A leucine on an exposed stretch of strand marks this site on the molybdenum cofactor cytidylyltransferase from Glaciecola. The strand offers a partner both backbone hydrogen bonds and hydrophobic side chains, and our partner is a 74-residue minibinder. All structures and binding effects here come from structure prediction, so they are plausible estimates and not measurements.

The target sequence, possibly one domain of the protein: MNTEEKYYSIEAILLAAGESSRFNDTKQLAFVDKKPMLVGTVEMLKQVNFNSITVVLGANASNIENVLQQVNLEPGLESITLPSVTSIIAHKWQQGMGASIAAGVTNLAQEITHVFIGLTDQVEVRSEQCSLMVIESRKNPNKIVAAFYNGKLGAPAIFPKAYFAELALLENDKGARNILRANATTIISIDMPEAARDIDTKKDLLSYESNTQT

The starting binder: QRRELELSGLPPSLSEEERRRYFSEVKSAARELFGDFIANERESGEDFVRKVLDLLRRRGLTFPGSLKFERLEN

In silico complex, binder last:
Amino acid sequence: MNTEEKYYSIEAILLAAGESSRFNDTKQLAFVDKKPMLVGTVEMLKQVNFNSITVVLGANASNIENVLQQVNLEPGLESITLPSVTSIIAHKWQQGMGASIAAGVTNLAQEITHVFIGLTDQVEVRSEQCSLMVIESRKNPNKIVAAFYNGKLGAPAIFPKAYFAELALLENDKGARNILRANATTIISIDMPEAARDIDTKKDLLSYESNTQT
Amino acid sequence: QRRELELSGLPPSLSEEERRRYFSEVKSAARELFGDFIANERESGEDFVRKVLDLLRRRGLTFPGSLKFERLEN
């Protein structure tokens, strides 16, 4: 038994910066399961063993931040909810998902050794799946852990600190896909069909609601 | 279920800026230690509070009030 455990500190970055042009509204605030989509995802992530959660905003940041206060309510300076939830603005958010990831990773505190990257619109991903990823990452702290669905690796994913410099340089709309592909033979994959469902259009939302009502 | 670190007993003479600074420093220390706390089932809330206060002292800050760890219902 290893009597000296390696230090492990993980922050969740939740990507919420997109303009949602195909949704024709502020998608992050659309109601899913009777609450704003972003709020539901943050509440789910708060059940996972993260040191902290950072929501990366861009389009409609002020309106979305006002809603986030509902999940990060601290009455005065008398209490701290754990894990903490904060938000940042990815000023280059219009360049694509890579810029939002880069902003979140550049914001990480020095003590963070691992980053979980998740998408607001994967509404079927639950805390159980995310917790399994964290467990696997703790067991194998030098390896990427990524969701596997539709025959490919994708978000959500956990990256060790060795990848932070590369993540911080992302600028395109492909996100971290190239990093996942380049490391596919060494990545720990988690089968996660729940991650295959994302909400991109109002039709996607209606389809989701139809399934959950039955 | 949510977990909460409660701050109390700050001297009334502190300025608002000093209160915000203490709050920010406690939040930073708690954020750093929380993941290890919840991964270690043997660690009590009192142990967590002690580690937060110890980390603050190592950063040159003696917290002038009290900290209490509480679990909150959703």

Initially, binder residues Arg3, Leu5 and Leu7, on the first strand, pair their backbones with target Leu82, Ile80 and Glu78, respectively. The binder's first helix lies alongside, covering target Leu77, Ile80 and Leu82 before reaching Asn49, Asn51 and Arg138. Each step mutates the working design, the best binder so far, and is compared with it.

## Step 1: Arg3His

With Arg3His in the binder's first strand, computed binding goes up. Arginine contributes only backbone hydrogen bonding to target Leu82. Histidine keeps this and also rests against the leucine, perhaps because a compact ring suits that surface better than a long, charged chain. Although binder Leu7 and Phe23 lose their packing with target Ser79, His3 enters the working design.

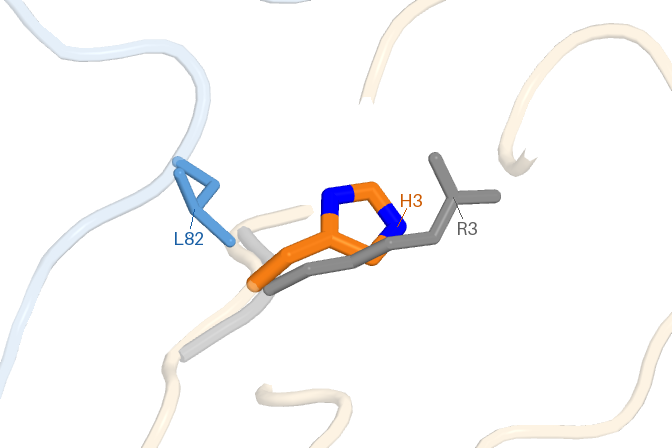
Arg3His beside target Leu82, with the old side chain in gray, the new one in orange and target residues in blue. These views use one predicted model apiece and draw its polar contacts as dashes; the discussion ignores those that don't recur across predictions.

## Step 2: Phe23Val, Val26Thr

Phe23Val and Val26Thr, both in the first helix, are together predicted to be very damaging. Binder Phe23 normally covers target Leu77 and Ile80, and Val26 also touches Ile80. The variant has no reliable placement on the target, so its contacts cannot be read. Shrinking one side chain and making the other polar plausibly weakens this hydrophobic patch. Both are discarded.

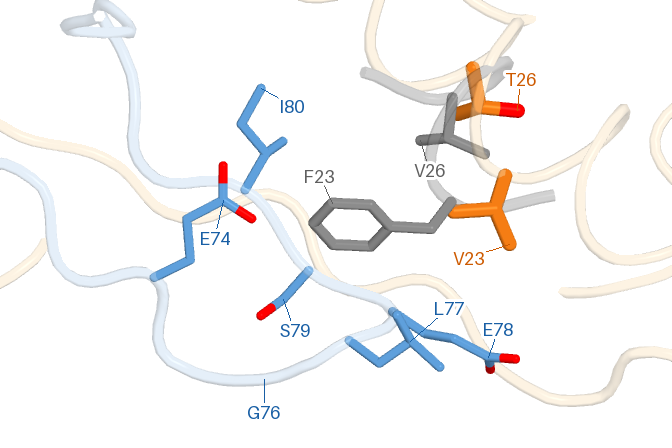
Phe23Val and Val26Thr near target Leu77, Ser79 and Ile80.

## Step 3: Arg31Leu, Phe34Tyr, Ile38His

Further along the helix come Arg31Leu, Phe34Tyr and Ile38His, and the modelled interaction gets much weaker. In the working design, Arg31 makes a backbone hydrogen bond to target Asn51 and touches Ser52, Phe34 lies on target Leu82 and Pro83, and Ile38 meets target Asn49. The variant's position is too uncertain to show which contact suffers, and none of the three is kept.

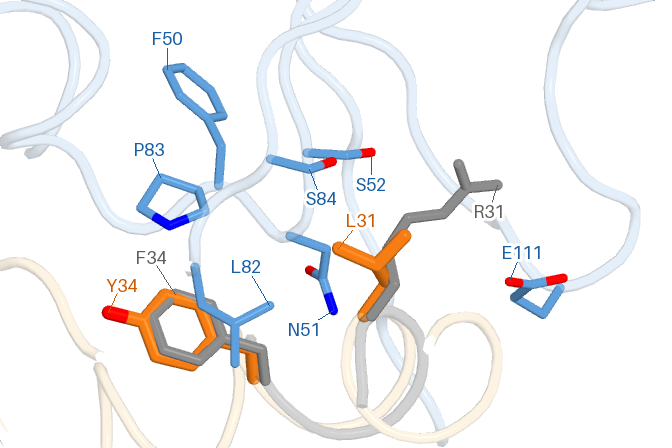
Arg31Leu and Phe34Tyr among target Asn51, Ser52, Leu82 and Pro83.

## Step 4: His3Tyr, Arg19Met, Val26Lys

When His3Tyr on the strand joins Arg19Met and Val26Lys on the helix, computed binding falls sharply and no dependable complex emerges. Binder His3 had packed against target Leu82, while Arg19 only grazed target Leu77. Lys26 is a reasonable suspect, since it puts a charge where valine met target Ile80, but this combination cannot establish that. The working design stands.

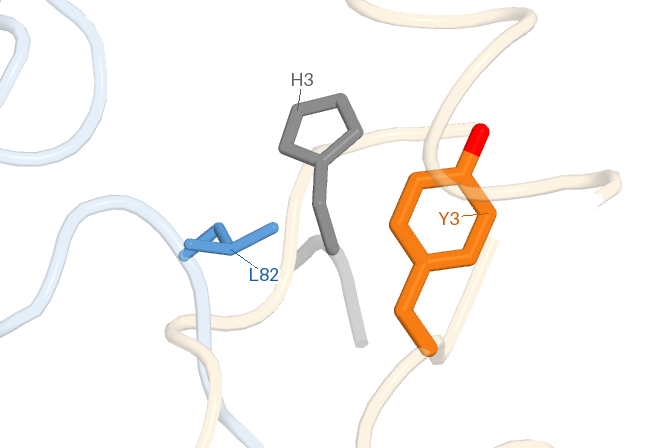
His3Tyr beside target Leu82, with the variant superimposed on the earlier design's pose.

## Step 5: Leu5Phe, Phe23Glu, Phe34Asp

The predicted effect of Leu5Phe, Phe23Glu and Phe34Asp is strongly negative. Binder Leu5 pairs with the backbone of target Ile80, and the two phenylalanines cover target Leu77, Ile80, Leu82 and Pro83. Carboxylates are costly to bury against such nonpolar groups, a likely reason why the variant finds no convincing binding position. All three are dropped.

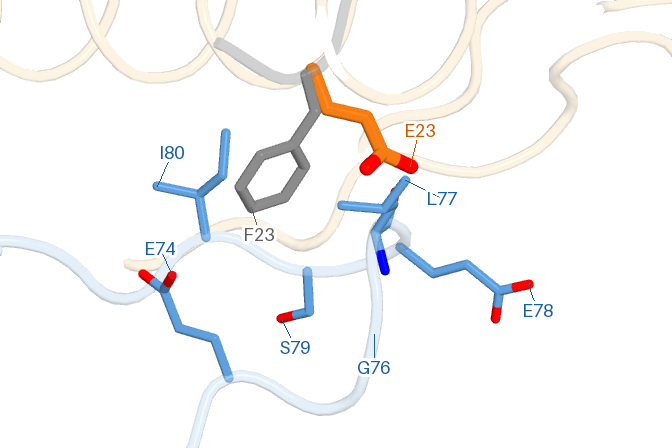
Phe23Glu near target Glu74, Leu77 and Ile80, with the variant overlaid on the earlier design's pose.

## Step 6: Glu16Pro, Phe34Tyr

Two helix mutations, Glu16Pro and Phe34Tyr, send computed binding far down. Binder position 16 has no lasting target contact either way, and Tyr34 covers target Leu82 and Pro83 as phenylalanine did. The binder's strand gains some packing, although its Arg2 now approaches the like-charged target Lys46. These contacts do not explain so large a loss. Neither mutation is retained.

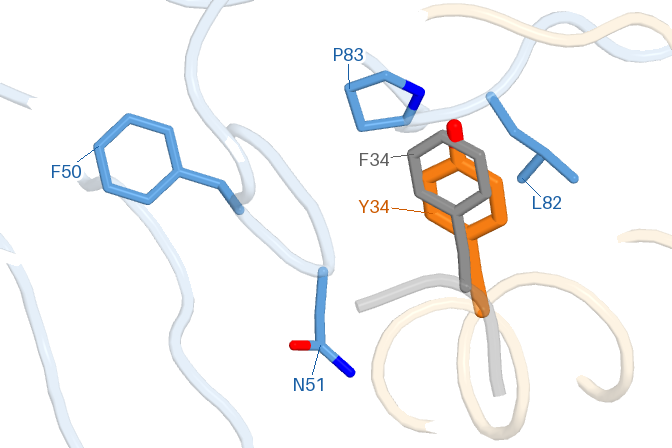
Phe34Tyr with target Phe50, Asn51, Leu82 and Pro83.

## Step 7: Glu6Lys, Phe23Tyr, Glu32Gln

Combining Glu6Lys on the strand with Phe23Tyr and Glu32Gln on the helix is predicted to be advantageous. Binder Tyr23 preserves the packing on target Leu77 and Ile80 and adds hydrogen bonds to target Glu74 and the backbone of Ser79. Binder Gln32 removes a negative charge beside target Glu111, keeps the backbone bond to Asn51 and gains contact with target Tyr7. Lys6, like the glutamate before it, merely brushes target Glu78 and Ser79.

Both the extra hydrogen bonding and the relief of repulsion could help, but their shares cannot be separated. All three mutations are carried forward.

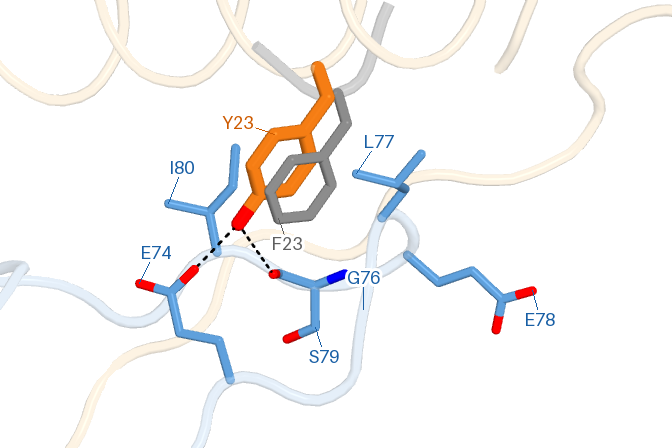
Phe23Tyr with target Glu74, Leu77, Ser79 and Ile80.

## Step 8: Arg31Glu, Ile38Ala

After Arg31Glu and Ile38Ala in the helix, the modelled interaction gets stronger. Binder position 31 keeps its backbone bond to target Asn51 but trades contact with Ser52 for packing and a hydrogen bond with target Ser84. A carboxylate is a good acceptor for a serine hydroxyl. Binder Ala38 still touches target Asn49 and adds a backbone hydrogen bond to it, possibly because the smaller side chain allows a closer approach. The pair joins the working design, with the credit undivided.

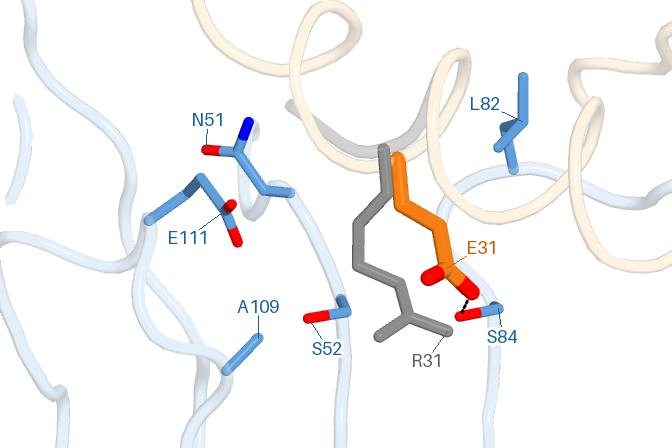
Arg31Glu with target Asn51, Ser52 and Ser84.

## Step 9: Arg19Lys, Phe34Met

Arg19Lys with Phe34Met, again in the helix, is predicted to be highly damaging. Binder position 19 remains at the fringe of target Leu77. Met34 holds on to target Leu82 but loses Pro83, suggesting that a flexible chain covers this pair less well than a flat ring.

The binder's strand changes contacts too: His3 stops packing against Leu82, Gln1 pairs with the backbone of target Gln47, and Arg2 meets the like-charged target Lys46. Both mutations are set aside.

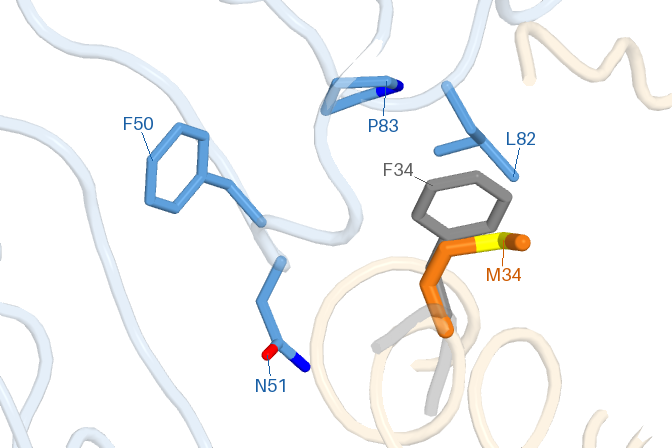
Phe34Met near target Leu82 and Pro83.

## Step 10: Tyr23His

Tyr23His is predicted to be tolerated, with binding about unchanged. Either ring packs on target Leu77 and Ile80 and hydrogen-bonds to the backbone of Ser79; the earlier tyrosine bond to Glu74 is no longer seen in the working design. This helix position appears to accept more than one ring with a polar group. With nothing gained, Tyr23 stays.

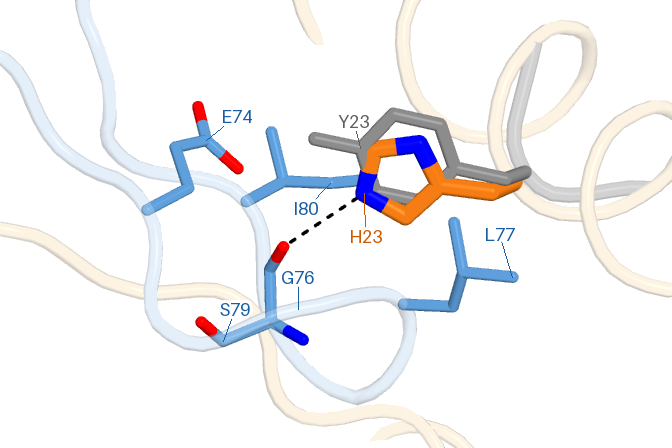
Tyr23His with target Leu77, Ser79 and Ile80.

## Step 11: Phe34Tyr, Ser66Glu, Arg71Pro

Phe34Tyr returns, now with Ser66Glu and Arg71Pro on the binder's second strand, and computed binding holds roughly level. Neither strand position contacts the target consistently. Tyr34 covers target Leu82 and Pro83 and adds a hydrogen bond to the Leu82 backbone. Meanwhile, binder His3 loses its packing on Leu82, and Arg2 lies against target Lys46.

Tyrosine can therefore be accommodated here, so the losses in steps 3 and 6 may reflect its companion mutations or the earlier background. The working design is unchanged.

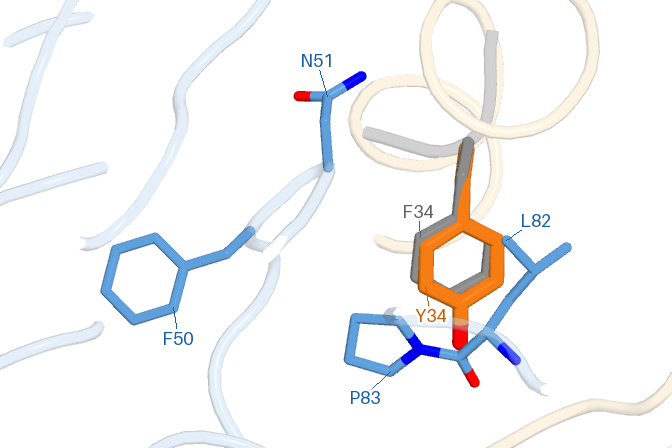
Phe34Tyr beside target Leu82 and Pro83.

## Step 12: Gln32Tyr

For Gln32Tyr alone, the predicted effect is negative. Both helix residues touch target Tyr7 and Glu111 and make a backbone hydrogen bond to Asn51, so the contacts offer no explanation. The bulky ring may simply fit less comfortably than the flexible amide. Gln32 remains.

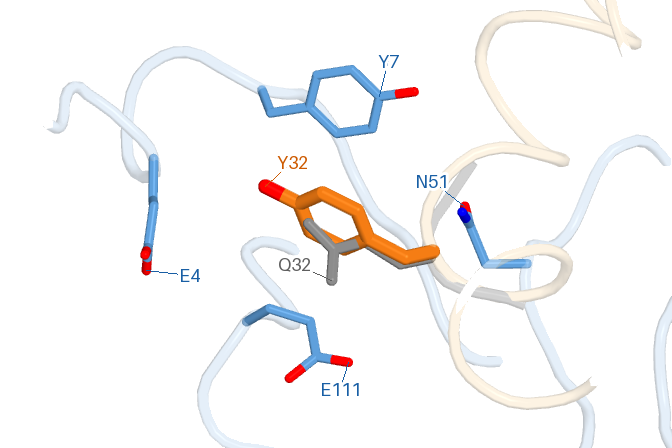
Gln32Tyr with target Tyr7, Asn51 and Glu111.

## Step 13: His3Tyr, Glu4Tyr, Lys27Ser

His3Tyr and Glu4Tyr on the strand, plus Lys27Ser on the helix, weaken the modelled interaction. Binder Tyr3 keeps the backbone pairing with target Leu82 but loses the packing. Tyr4 exchanges a hydrogen bond to target Ser79 for contact with Thr81, while Ser27 still touches target Ile80. Binder Arg2 again nears target Lys46. The lost strand contacts could account for the decline, though no mutation is isolated and none is kept.

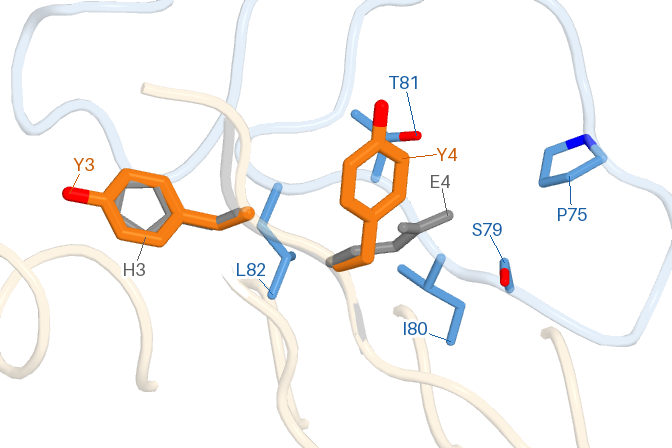
His3Tyr and Glu4Tyr along target Ser79, Ile80, Thr81 and Leu82.

## Step 14: Glu17Ala

Glu17Ala leaves computed binding essentially where it was. This helix position makes no persistent target contact with either side chain, which fits the neutral result. The working design keeps Glu17.

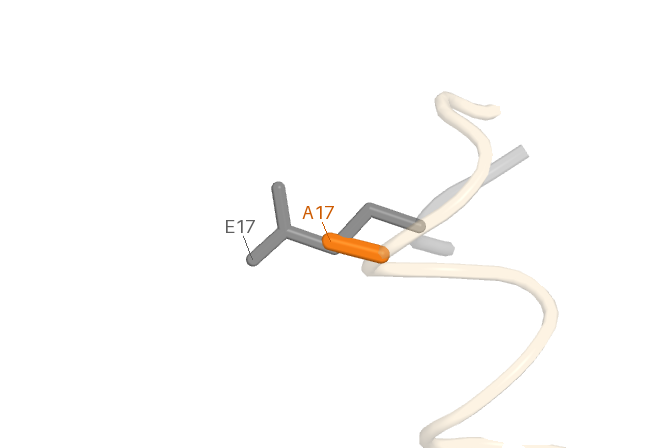
Glu17Ala, with no target residue close enough to be drawn.

## Step 15: Lys6Arg, Lys27Leu, Ala30Ile

With Lys6Arg on the strand and Lys27Leu and Ala30Ile on the helix, computed binding drops steeply, and the binder can no longer be placed reliably. Lys6 had been peripheral, whereas Lys27 touched target Ile80 and Ala30 sat against target Leu82. A branched isoleucine may crowd the space that alanine fits, although the other mutations could contribute. All are rejected.

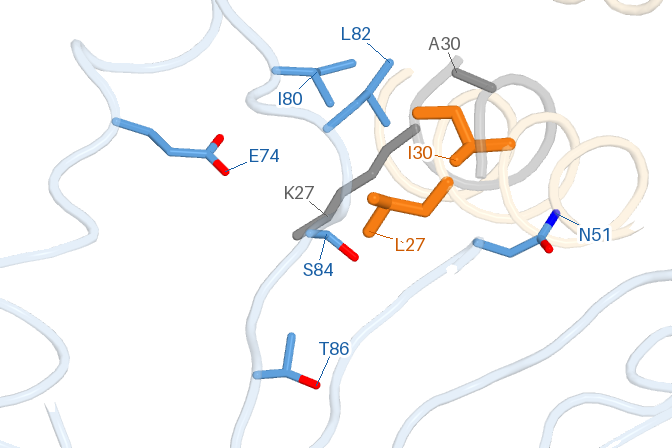
Lys27Leu and Ala30Ile near target Ile80 and Leu82, with the variant placed in the earlier design's pose.

## The resulting design

The best design is the one from step 8, carrying Arg3His, Glu6Lys, Phe23Tyr, Arg31Glu, Glu32Gln and Ile38Ala. It is predicted to bind far better than the starting binder, and its interface is modelled with confidence.

Its sequence: QRHELKLSGLPPSLSEEERRRYYSEVKSAAEQLFGDFAANERESGEDFVRKVLDLLRRRGLTFPGSLKFERLEN

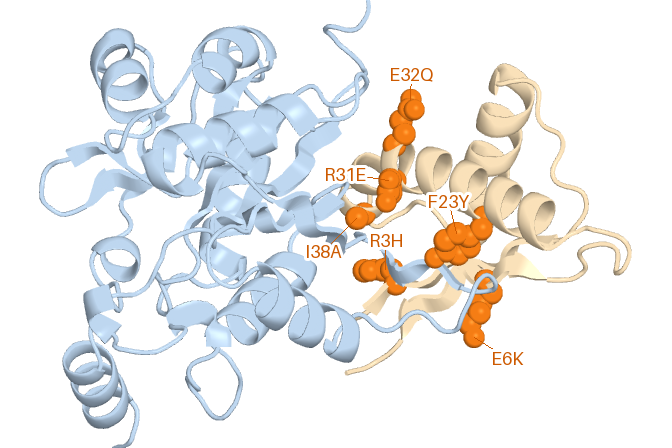
The final complex, with the target in pale blue, the binder in pale orange and side chains that differ from the start as orange spheres.

## What this target asks of a binder

The predictions favor a strand whose positions 3, 5 and 7 pair with target Leu82, Ile80 and Glu78, with histidine at 3 adding packing. Over the target's hydrophobic patch, they favor tyrosine or histidine at binder position 23 and phenylalanine or tyrosine at 34. Binder Val26, Ala30 and Phe48 complete that cover, though none was tested alone.

Around the patch, the favored binder has Glu31 for target Ser84, neutral Gln32 beside target Glu111 and small Ala38 against target Asn49. Its Asp36, never varied, forms a salt bridge with target Arg138.

The predictions argue against tyrosine at 32. More tentatively, because these mutations came in groups, they discourage losing the rings at 23 and 34, putting polar or charged residues at 26, adding bulk at 30, and placing tyrosine at 3 or proline at 16.